Reading side-chain swaps in a minibinder against a ProQ/FinO protein

The starting design is a 69-residue helical minibinder, set against a ProQ/FinO family protein from the Rhizobium/Agrobacterium group.

Target: MTKPWTVSRGPIVAADIDIHKAEAINALLVRPIGILPGKLGDHIRPFAIGLFEEIRALLKPDVGVTTLRRTVAAFVHSRRYYFASAQPDSFRHDIDGRQLEPVSDDDRVTAQNRFLTVEQ

Starting binder: SEEEEKAKLAVLKNASFEKAFEVKAAGQLDKLEELLRAFIKKKVKELGMAYDPKQEDIILQEVKEALAE

The predicted pose of the binder on its target:
């Protein structure tokens, strides 16, 4: 059993690869969303439960949902995103990047396990 | 700028923790210091930062503390 982290190593911030993934998401939308990092050092903000459906509502008319799902997956299934989610002081955020509830204990442990296993 | 340099340092520290856990997962903890110092030097260059051996030592110590947790 993985021991949950108790010391925060955050803030976890966007590197160039994370910015490129975020830009790819915003490019599919009728407007950029505030939760996504735009520059080096912006925070990686864990998504609220159900945020995908809110993002989907902003999808450009000529873009398919499958493309959005794949593009969002690249961002939220990244090692850096799992690292942010796994922090003991992690919070979920709304579409504008405002802090909501803490990431649940179960979800933090899940994120920690995924962070530790994303590459082999 | 000062803000830019702080952002680069935060990125460097985050990446160094990621690398440290990668080294642990690969069963290479006996080479942690060697691998992490090499990684930091490479990452500093990629980020366009000035190399600071005192900062490298601080990061290495912080990584060791995180791995002990």
């Amino acid at each position: 059993m993985t021991k949950p982290w108790t010391v925060s190593r955050g803030p976890i911030v966007a590197a160039d690869i994370d910015i490129h993934k975020a830009e790819a998401i915003n490019a599919l939308l009728v407007r950029p969303i505030g939760i996504l990092p735009g520059k080096l050092g912006d925070h990686i903000r864990p998504f609220a439960i159900g945020l995908f459906e809110e993002i989907r509502a902003l999808l450009k008319p000529d873009v398919g949902v499958t493309t959005l799902r794949r593009t969002v997956a690249a961002f939220v299934h990244s090692r850096r995103y799992y690292f942010a989610s796994a922090q003991p002081d992690s919070f979920r955020h709304d579409i504008d990047g405002r802090q909501l509830e803490p990431v649940s204990d179960d979800d933090r442990v899940t994120a920690q396990n995924r962070f530790l296993t994303v590459e082999q | 700028s000062e803000e830019e340099e702080k952002a680069k340092l935060a990125v460097l520290k985050n990446a160094s923790f990621e690398k440290a856990f990668e080294v642990k997962a690969a069963g290479q903890l006996d080479k942690l210091e060697e691998l992490l110092r090499a990684f930091i030097k490479k990452k500093v260059k990629e980020l366009g930062m000035a190399y600071d051996p005192k900062q490298e030592d601080i990061i290495l110590q912080e990584v060791k503390e995180a791995l002990a947790e």

The binder lays its first helix across loops and helices of the target. Binder Ala10 and Val11 touch target Val13, and binder Asn14 hydrogen-bonds to the backbone nearby. Farther along, binder Phe17, Glu18 and Phe21 meet a patch of arginines and aromatic rings, while the terminal Glu69 reaches target Trp5 and Thr6. All structures here are computed, and each effect comes from comparing predicted interfaces, with nothing measured. Every swap is in the binder and is judged against the running best, initially this starting design.

We begin with Glu18Asp, in the first helix. The glutamate forms a salt bridge with target Arg80, rests against Phe115 and makes a backbone hydrogen bond with Arg79. Binding-wise, the variant is predicted to be severely impaired. Aspartate keeps the salt bridge but loses the other contacts. It has the same charge and is one carbon shorter, which suggests that reach matters here.

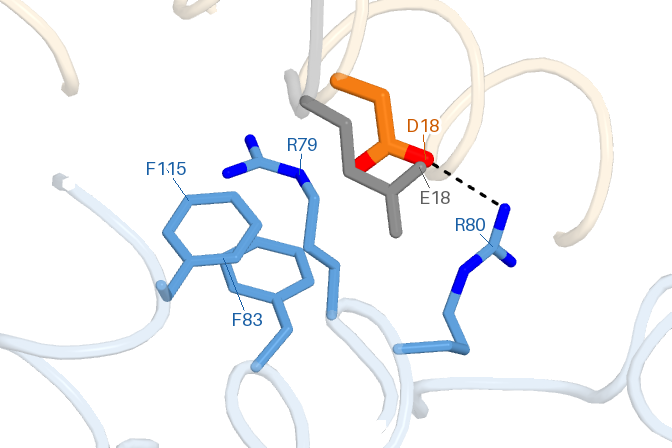
Glu18Asp beside target Arg79, Arg80, Phe83 and Phe115, with the old side chain gray, the new one orange and the target's residues blue. In every panel, a dashed line is a polar contact in that particular model; only those that persist from model to model count as bonds in the text.

Next is Ala7Val, earlier in that helix, where alanine just grazes target Leu40 and Gly41. The Ala7Val form is predicted to grip the target far less tightly. No reliable bound arrangement emerges, so we have no new contacts to read. Perhaps a branched side chain cannot fit so near the target's loop.

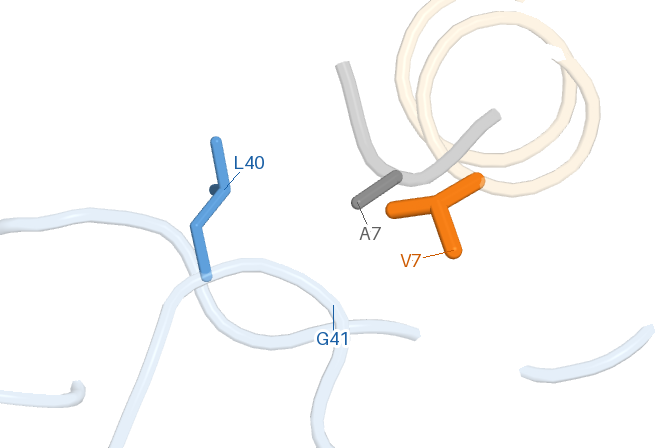
Ala7Val with target Leu40 and Gly41.

Now take Phe21Glu together with Ala66Thr. The phenylalanine lies against target Trp5, Phe115 and Leu116, while the alanine, in the third helix, only brushes target Arg9. For this variant, the modelled interface binds better, and both swaps enter the running best. Glu21 gives up Leu116 but still touches Trp5 and Phe115, adding a hydrogen bond to Trp5 and a salt bridge with Arg9. Thr66 settles against target Val7 and Arg9. Elsewhere, binder Ala7 now rests on target Leu40, and binder Glu18 gains target Phe83 while losing its hydrogen bond with Arg79. The new polar contacts plausibly help, but we cannot divide the credit between the swaps.

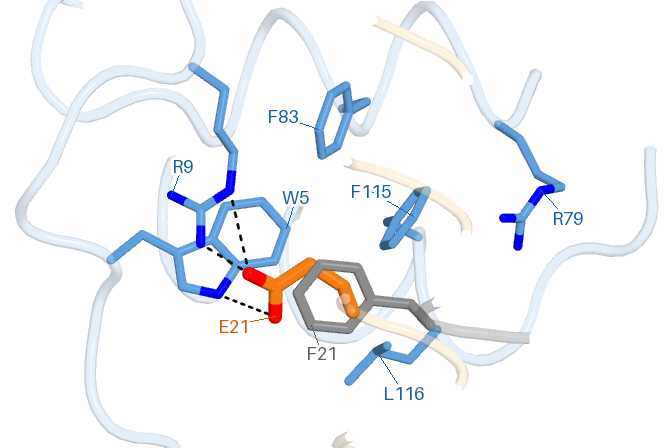
Phe21Glu with target Trp5, Arg9, Phe115 and Leu116.

Glu22Asp shortens a first-helix residue that both leans on target Arg79 and forms a salt bridge with it. Here's my read on Glu22Asp: probably a gain in predicted affinity, and it is carried forward. Aspartate keeps the salt bridge without the packing. A shorter side chain may give up less freedom on pairing, though the contacts alone do not explain the gain.

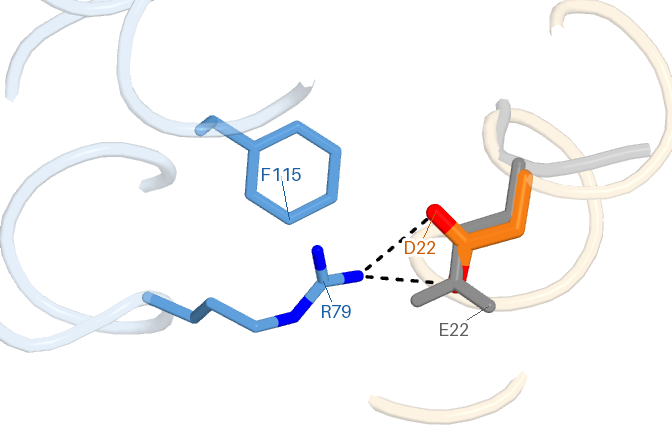
Glu22Asp with target Arg79 and Phe115.

Glu21Gln changes the glutamate that pairs with target Arg9, hydrogen-bonds to Trp5 and touches Phe115. Binding-wise, the variant is expected to be badly impaired. Glutamine still lies against both rings, but the salt bridge and hydrogen bond disappear. Since the two side chains are nearly the same size, the charged tip is probably what makes glutamate useful here.

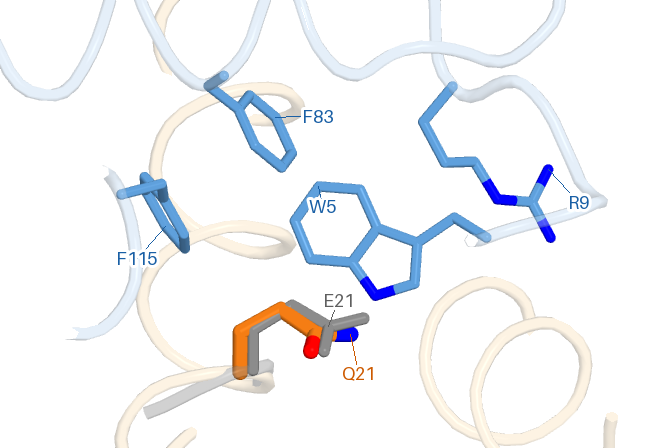
Glu21Gln with target Trp5, Arg9, Phe83 and Phe115.

The next design combines Ala7Leu and Glu69Arg. The alanine rests on target Leu40, and the terminal glutamate now touches target Val7. This form is predicted to hold the target much less tightly, and its placement becomes uncertain. Crowding by leucine would agree with the valine result, but the charge reversal could also contribute.

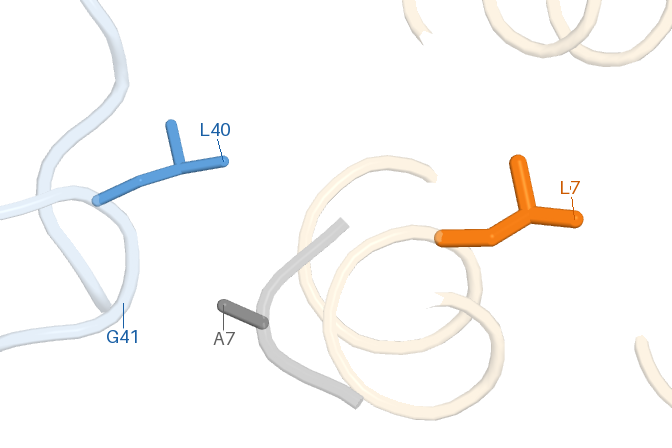
Ala7Leu laid onto the earlier design's pose, with target Leu40 and Gly41.

Ala7Glu puts a charged side chain in place of the methyl group touching target Leu40. For this variant, the computed interface binds far worse. The model finds no dependable way to seat it. Glutamate is larger than alanine and costly to shield from water, and either property could be the trouble beside a leucine.

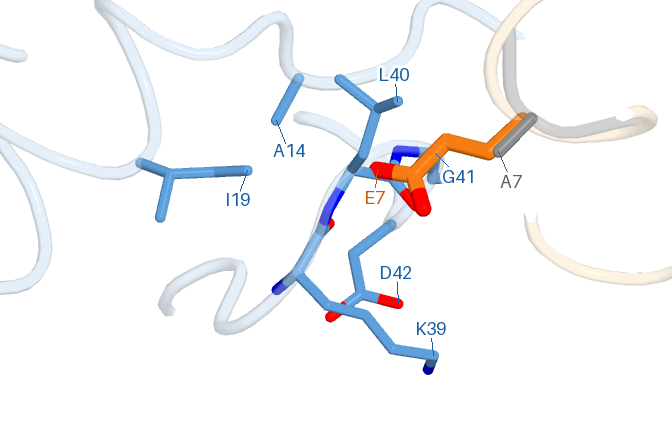
Ala7Glu laid onto the earlier design's pose, near target Lys39, Leu40, Gly41 and Asp42.

Glu18Tyr replaces the residue that pairs with target Arg80 and lies against Phe83 and Phe115. My read is a probable loss in predicted affinity. Tyrosine touches those same residues but cannot form the salt bridge. Its rigid ring may fit among them too awkwardly to make up for the lost charge.

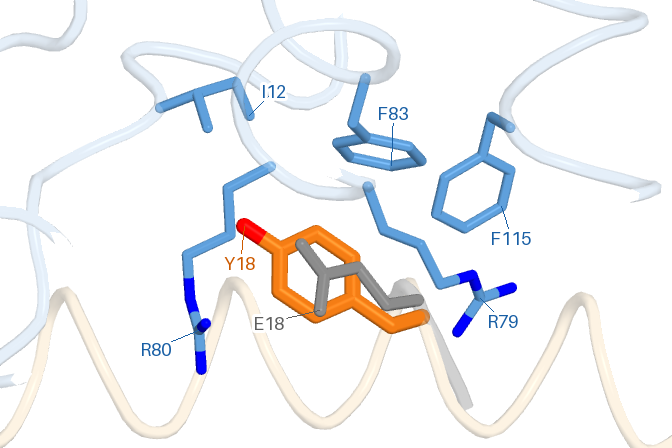
Glu18Tyr with target Arg79, Arg80, Phe83 and Phe115.

Consider Asn14Ser with Phe17Tyr, both in the first helix. The asparagine hydrogen-bonds to the backbone of target Pro11 and Val13 and touches Ile12, while the phenylalanine sits against target Arg9 and Phe83. In binding terms, the modelled variant is impaired. Serine retains only the bond to Val13, tyrosine keeps the ring's partners, and binder Val11 picks up contact with target Val13. Serine's shorter reach is a plausible cause, although the added hydroxyl at position 17 cannot be ruled out.

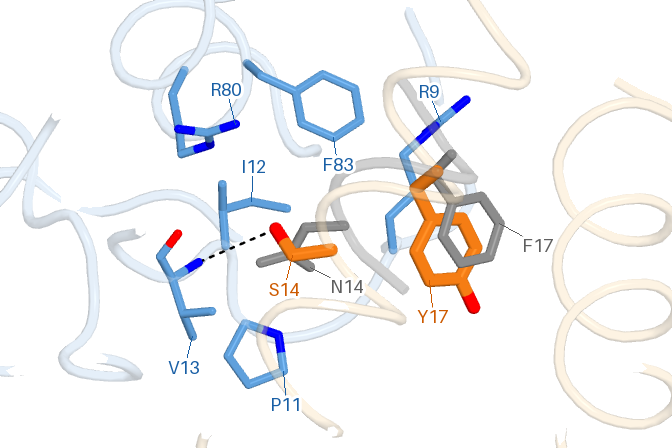
Asn14Ser and Phe17Tyr with target Arg9, Pro11, Ile12, Val13 and Phe83.

Ala7Tyr brings an aromatic ring to the spot where alanine meets target Leu40. The Ala7Tyr form is expected to grip far less tightly, and no trustworthy bound structure results. Branched, charged and aromatic replacements now behave alike, which points to size as the shared problem.

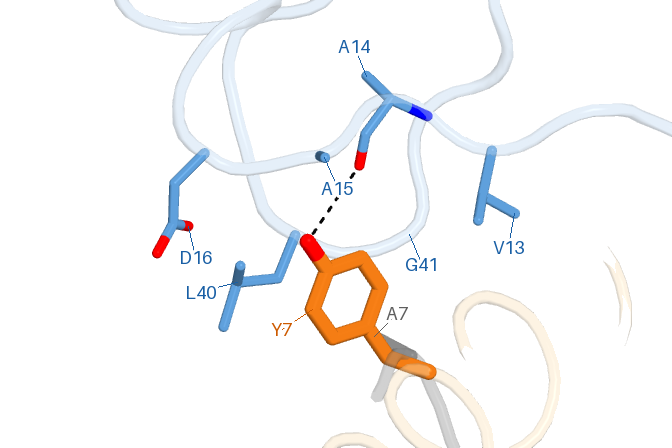
Ala7Tyr with target Val13, Ala14, Ala15, Leu40 and Gly41.

Glu18Asp returns, this time in the running best, where the glutamate contacts target Arg80, Phe83 and Phe115. For this variant, the predicted interface again binds much worse. Now even the binder's position is unclear. The changes at positions 21, 22 and 66 apparently do not compensate for a short side chain here.

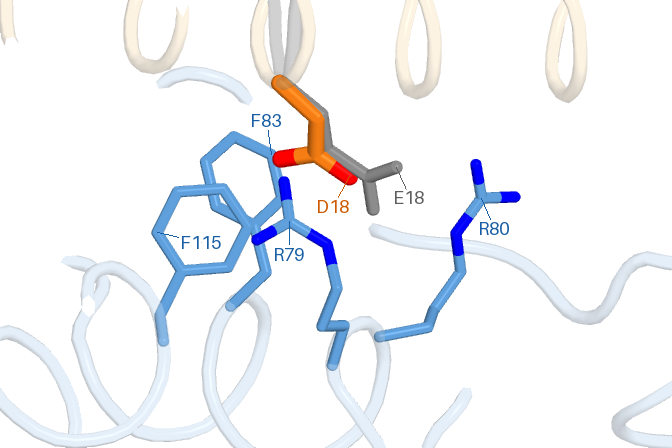
Glu18Asp laid onto the earlier design's pose, with target Arg79, Arg80, Phe83 and Phe115.

Ala7Leu is then paired with Glu18Asp, altering both the contact with target Leu40 and those with Arg80, Phe83 and Phe115. I read this as a probable large loss in predicted affinity. There is no settled complex to inspect. Aspartate does comparable harm alone, so we learn little about the leucine.

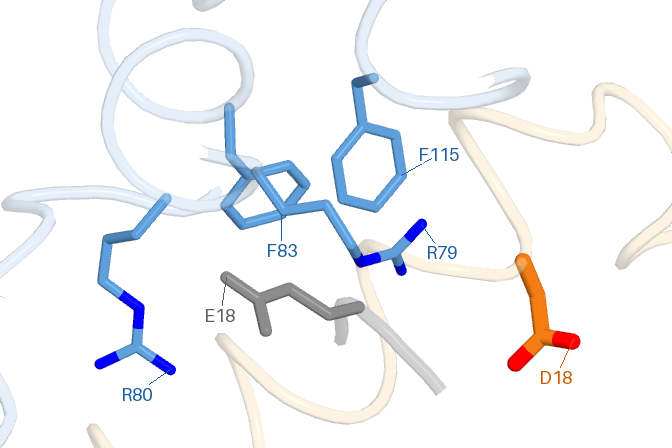
Glu18Asp laid onto the earlier design's pose, beside target Arg79, Arg80, Phe83 and Phe115.

Another design joins Ala7Leu to Ala15Leu. Both alanines are in the first helix, one against target Leu40 and the other skimming target Arg80. Binding-wise, the prediction is a severely impaired variant, with no convincing placement on the target. Bulk at position 7 could account for this, leaving the tolerance of position 15 unknown.

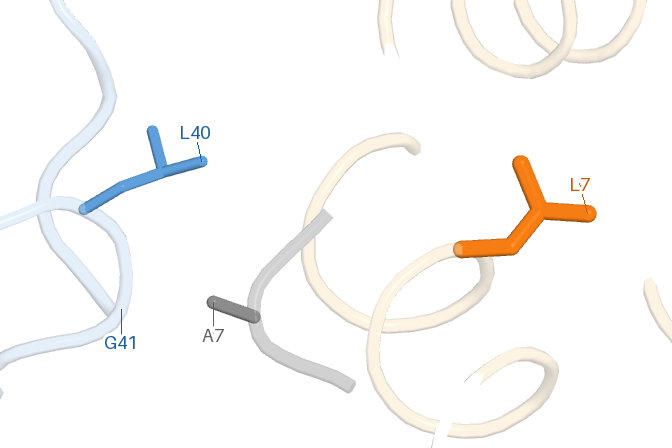
Ala7Leu laid onto the earlier design's pose, beside target Leu40 and Gly41.

Ala7Val is now tried in the running best, whose alanine sits against target Leu40. This form is computed to grip much more weakly, and again the model cannot place it reliably. What looked like spare room in the starting design is more likely a close approach that only a small residue allows.

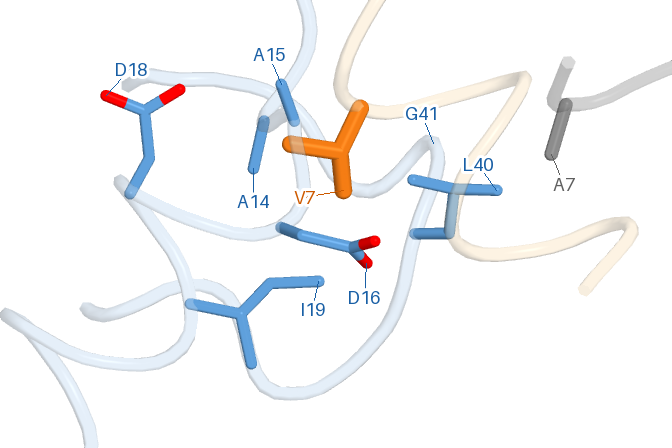
Ala7Val laid onto the earlier design's pose, near target Ala14, Ala15, Leu40 and Gly41.

Phe17Arg comes with Glu21Asp. The phenylalanine lies on target Arg9 and Phe83, and the glutamate engages target Arg9, Trp5 and Phe115. For this variant, the modelled interface binds far worse, and its geometry is unresolved. The new arginine may repel Arg9, and aspartate may fall short of its partners, but the design does not separate these possibilities.

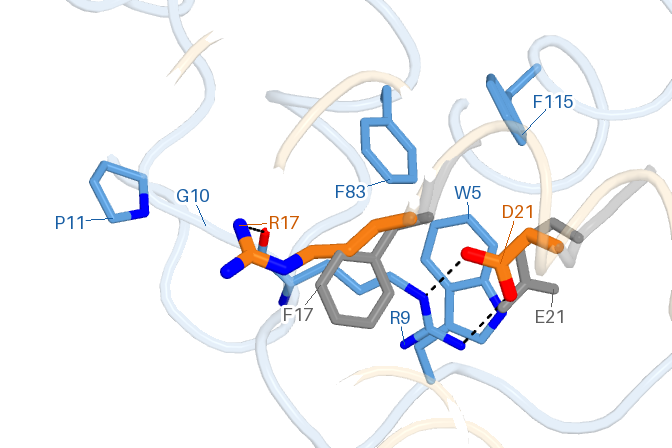
Glu21Asp and Phe17Arg with target Trp5, Arg9, Phe83 and Phe115.

Glu69Val changes the binder's last residue, which touches target Val7. Here's my read: probably no real difference in predicted affinity, so the running best keeps glutamate. Valine makes no lasting contact with the target, which suggests that this terminal side chain contributes little.

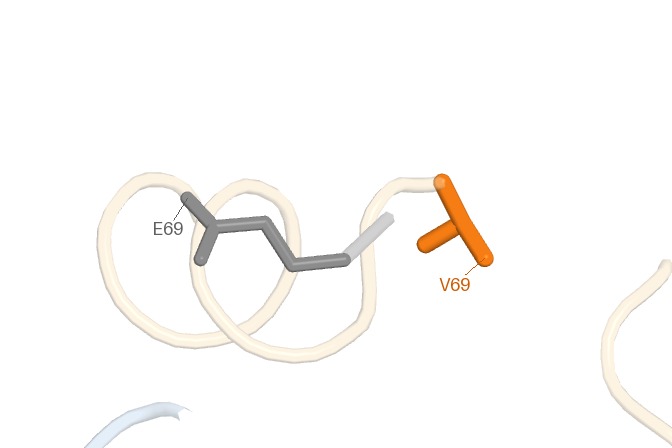
Glu69Val, with the old binder laid onto the new pose and no target residue close enough to draw.

Glu18Met puts an uncharged side chain where glutamate pairs with target Arg80 and touches Phe83 and Phe115. Binding-wise, the variant is predicted to be improved, and it becomes the running best. Methionine packs against Arg79, Arg80, Phe83 and Phe115. The gain comes despite the lost salt bridge and a new closeness of like charges between binder Lys43 and target Arg80. Taken with aspartate and tyrosine, this suggests that the site favors a long, flexible chain that can fit among the rings and the arginines' hydrocarbon stems.

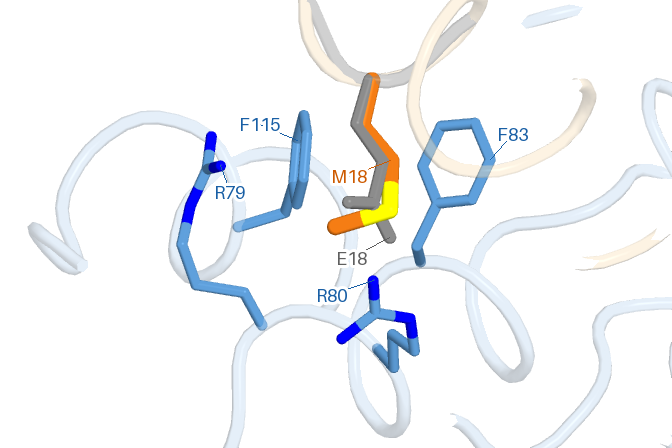
Glu18Met with target Arg79, Arg80, Phe83 and Phe115.

The best design overall carries Glu18Met, Phe21Glu, Glu22Asp and Ala66Thr. It is predicted to bind far better than the start, and its interface is modelled with confidence.

Final binder: SEEEEKAKLAVLKNASFMKAEDVKAAGQLDKLEELLRAFIKKKVKELGMAYDPKQEDIILQEVKETLAE

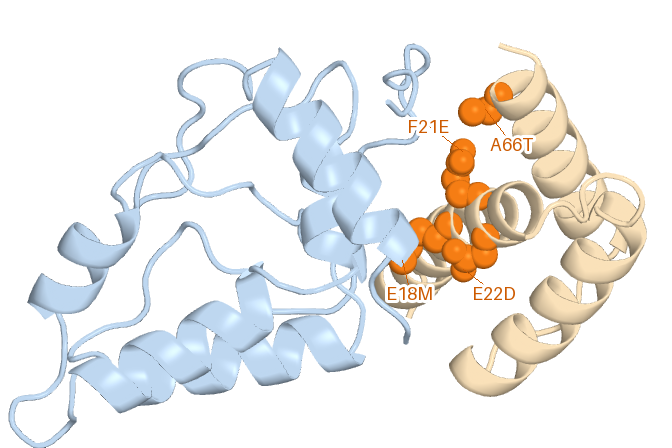
The whole final complex, with the target pale blue, the binder pale orange and the side chains that differ from the start as orange spheres.

For this target, the predictions favor an interface carried mainly by the binder's first helix. They favor alanine at position 7, against target Leu40, with Ala10 and Val11 as untested nonpolar contacts nearby. Position 18 does best with flexible, nonpolar methionine among target Arg79, Arg80, Phe83 and Phe115. Negative charge suits position 21, as a glutamate reaching target Arg9, and position 22, as an aspartate paired with target Arg79. The support for Asn14 along the target's backbone, Phe17 on target Arg9 and Phe83, and Thr66 on target Val7 and Arg9 is less direct, since each changed only alongside another swap. Position 69 accepts either glutamate or valine.

The predictions argue against anything larger than alanine at position 7, a short acid or a tyrosine ring at position 18, and glutamine in place of Glu21. They also disfavor the paired changes tried at positions 14 and 17 and at positions 17 and 21.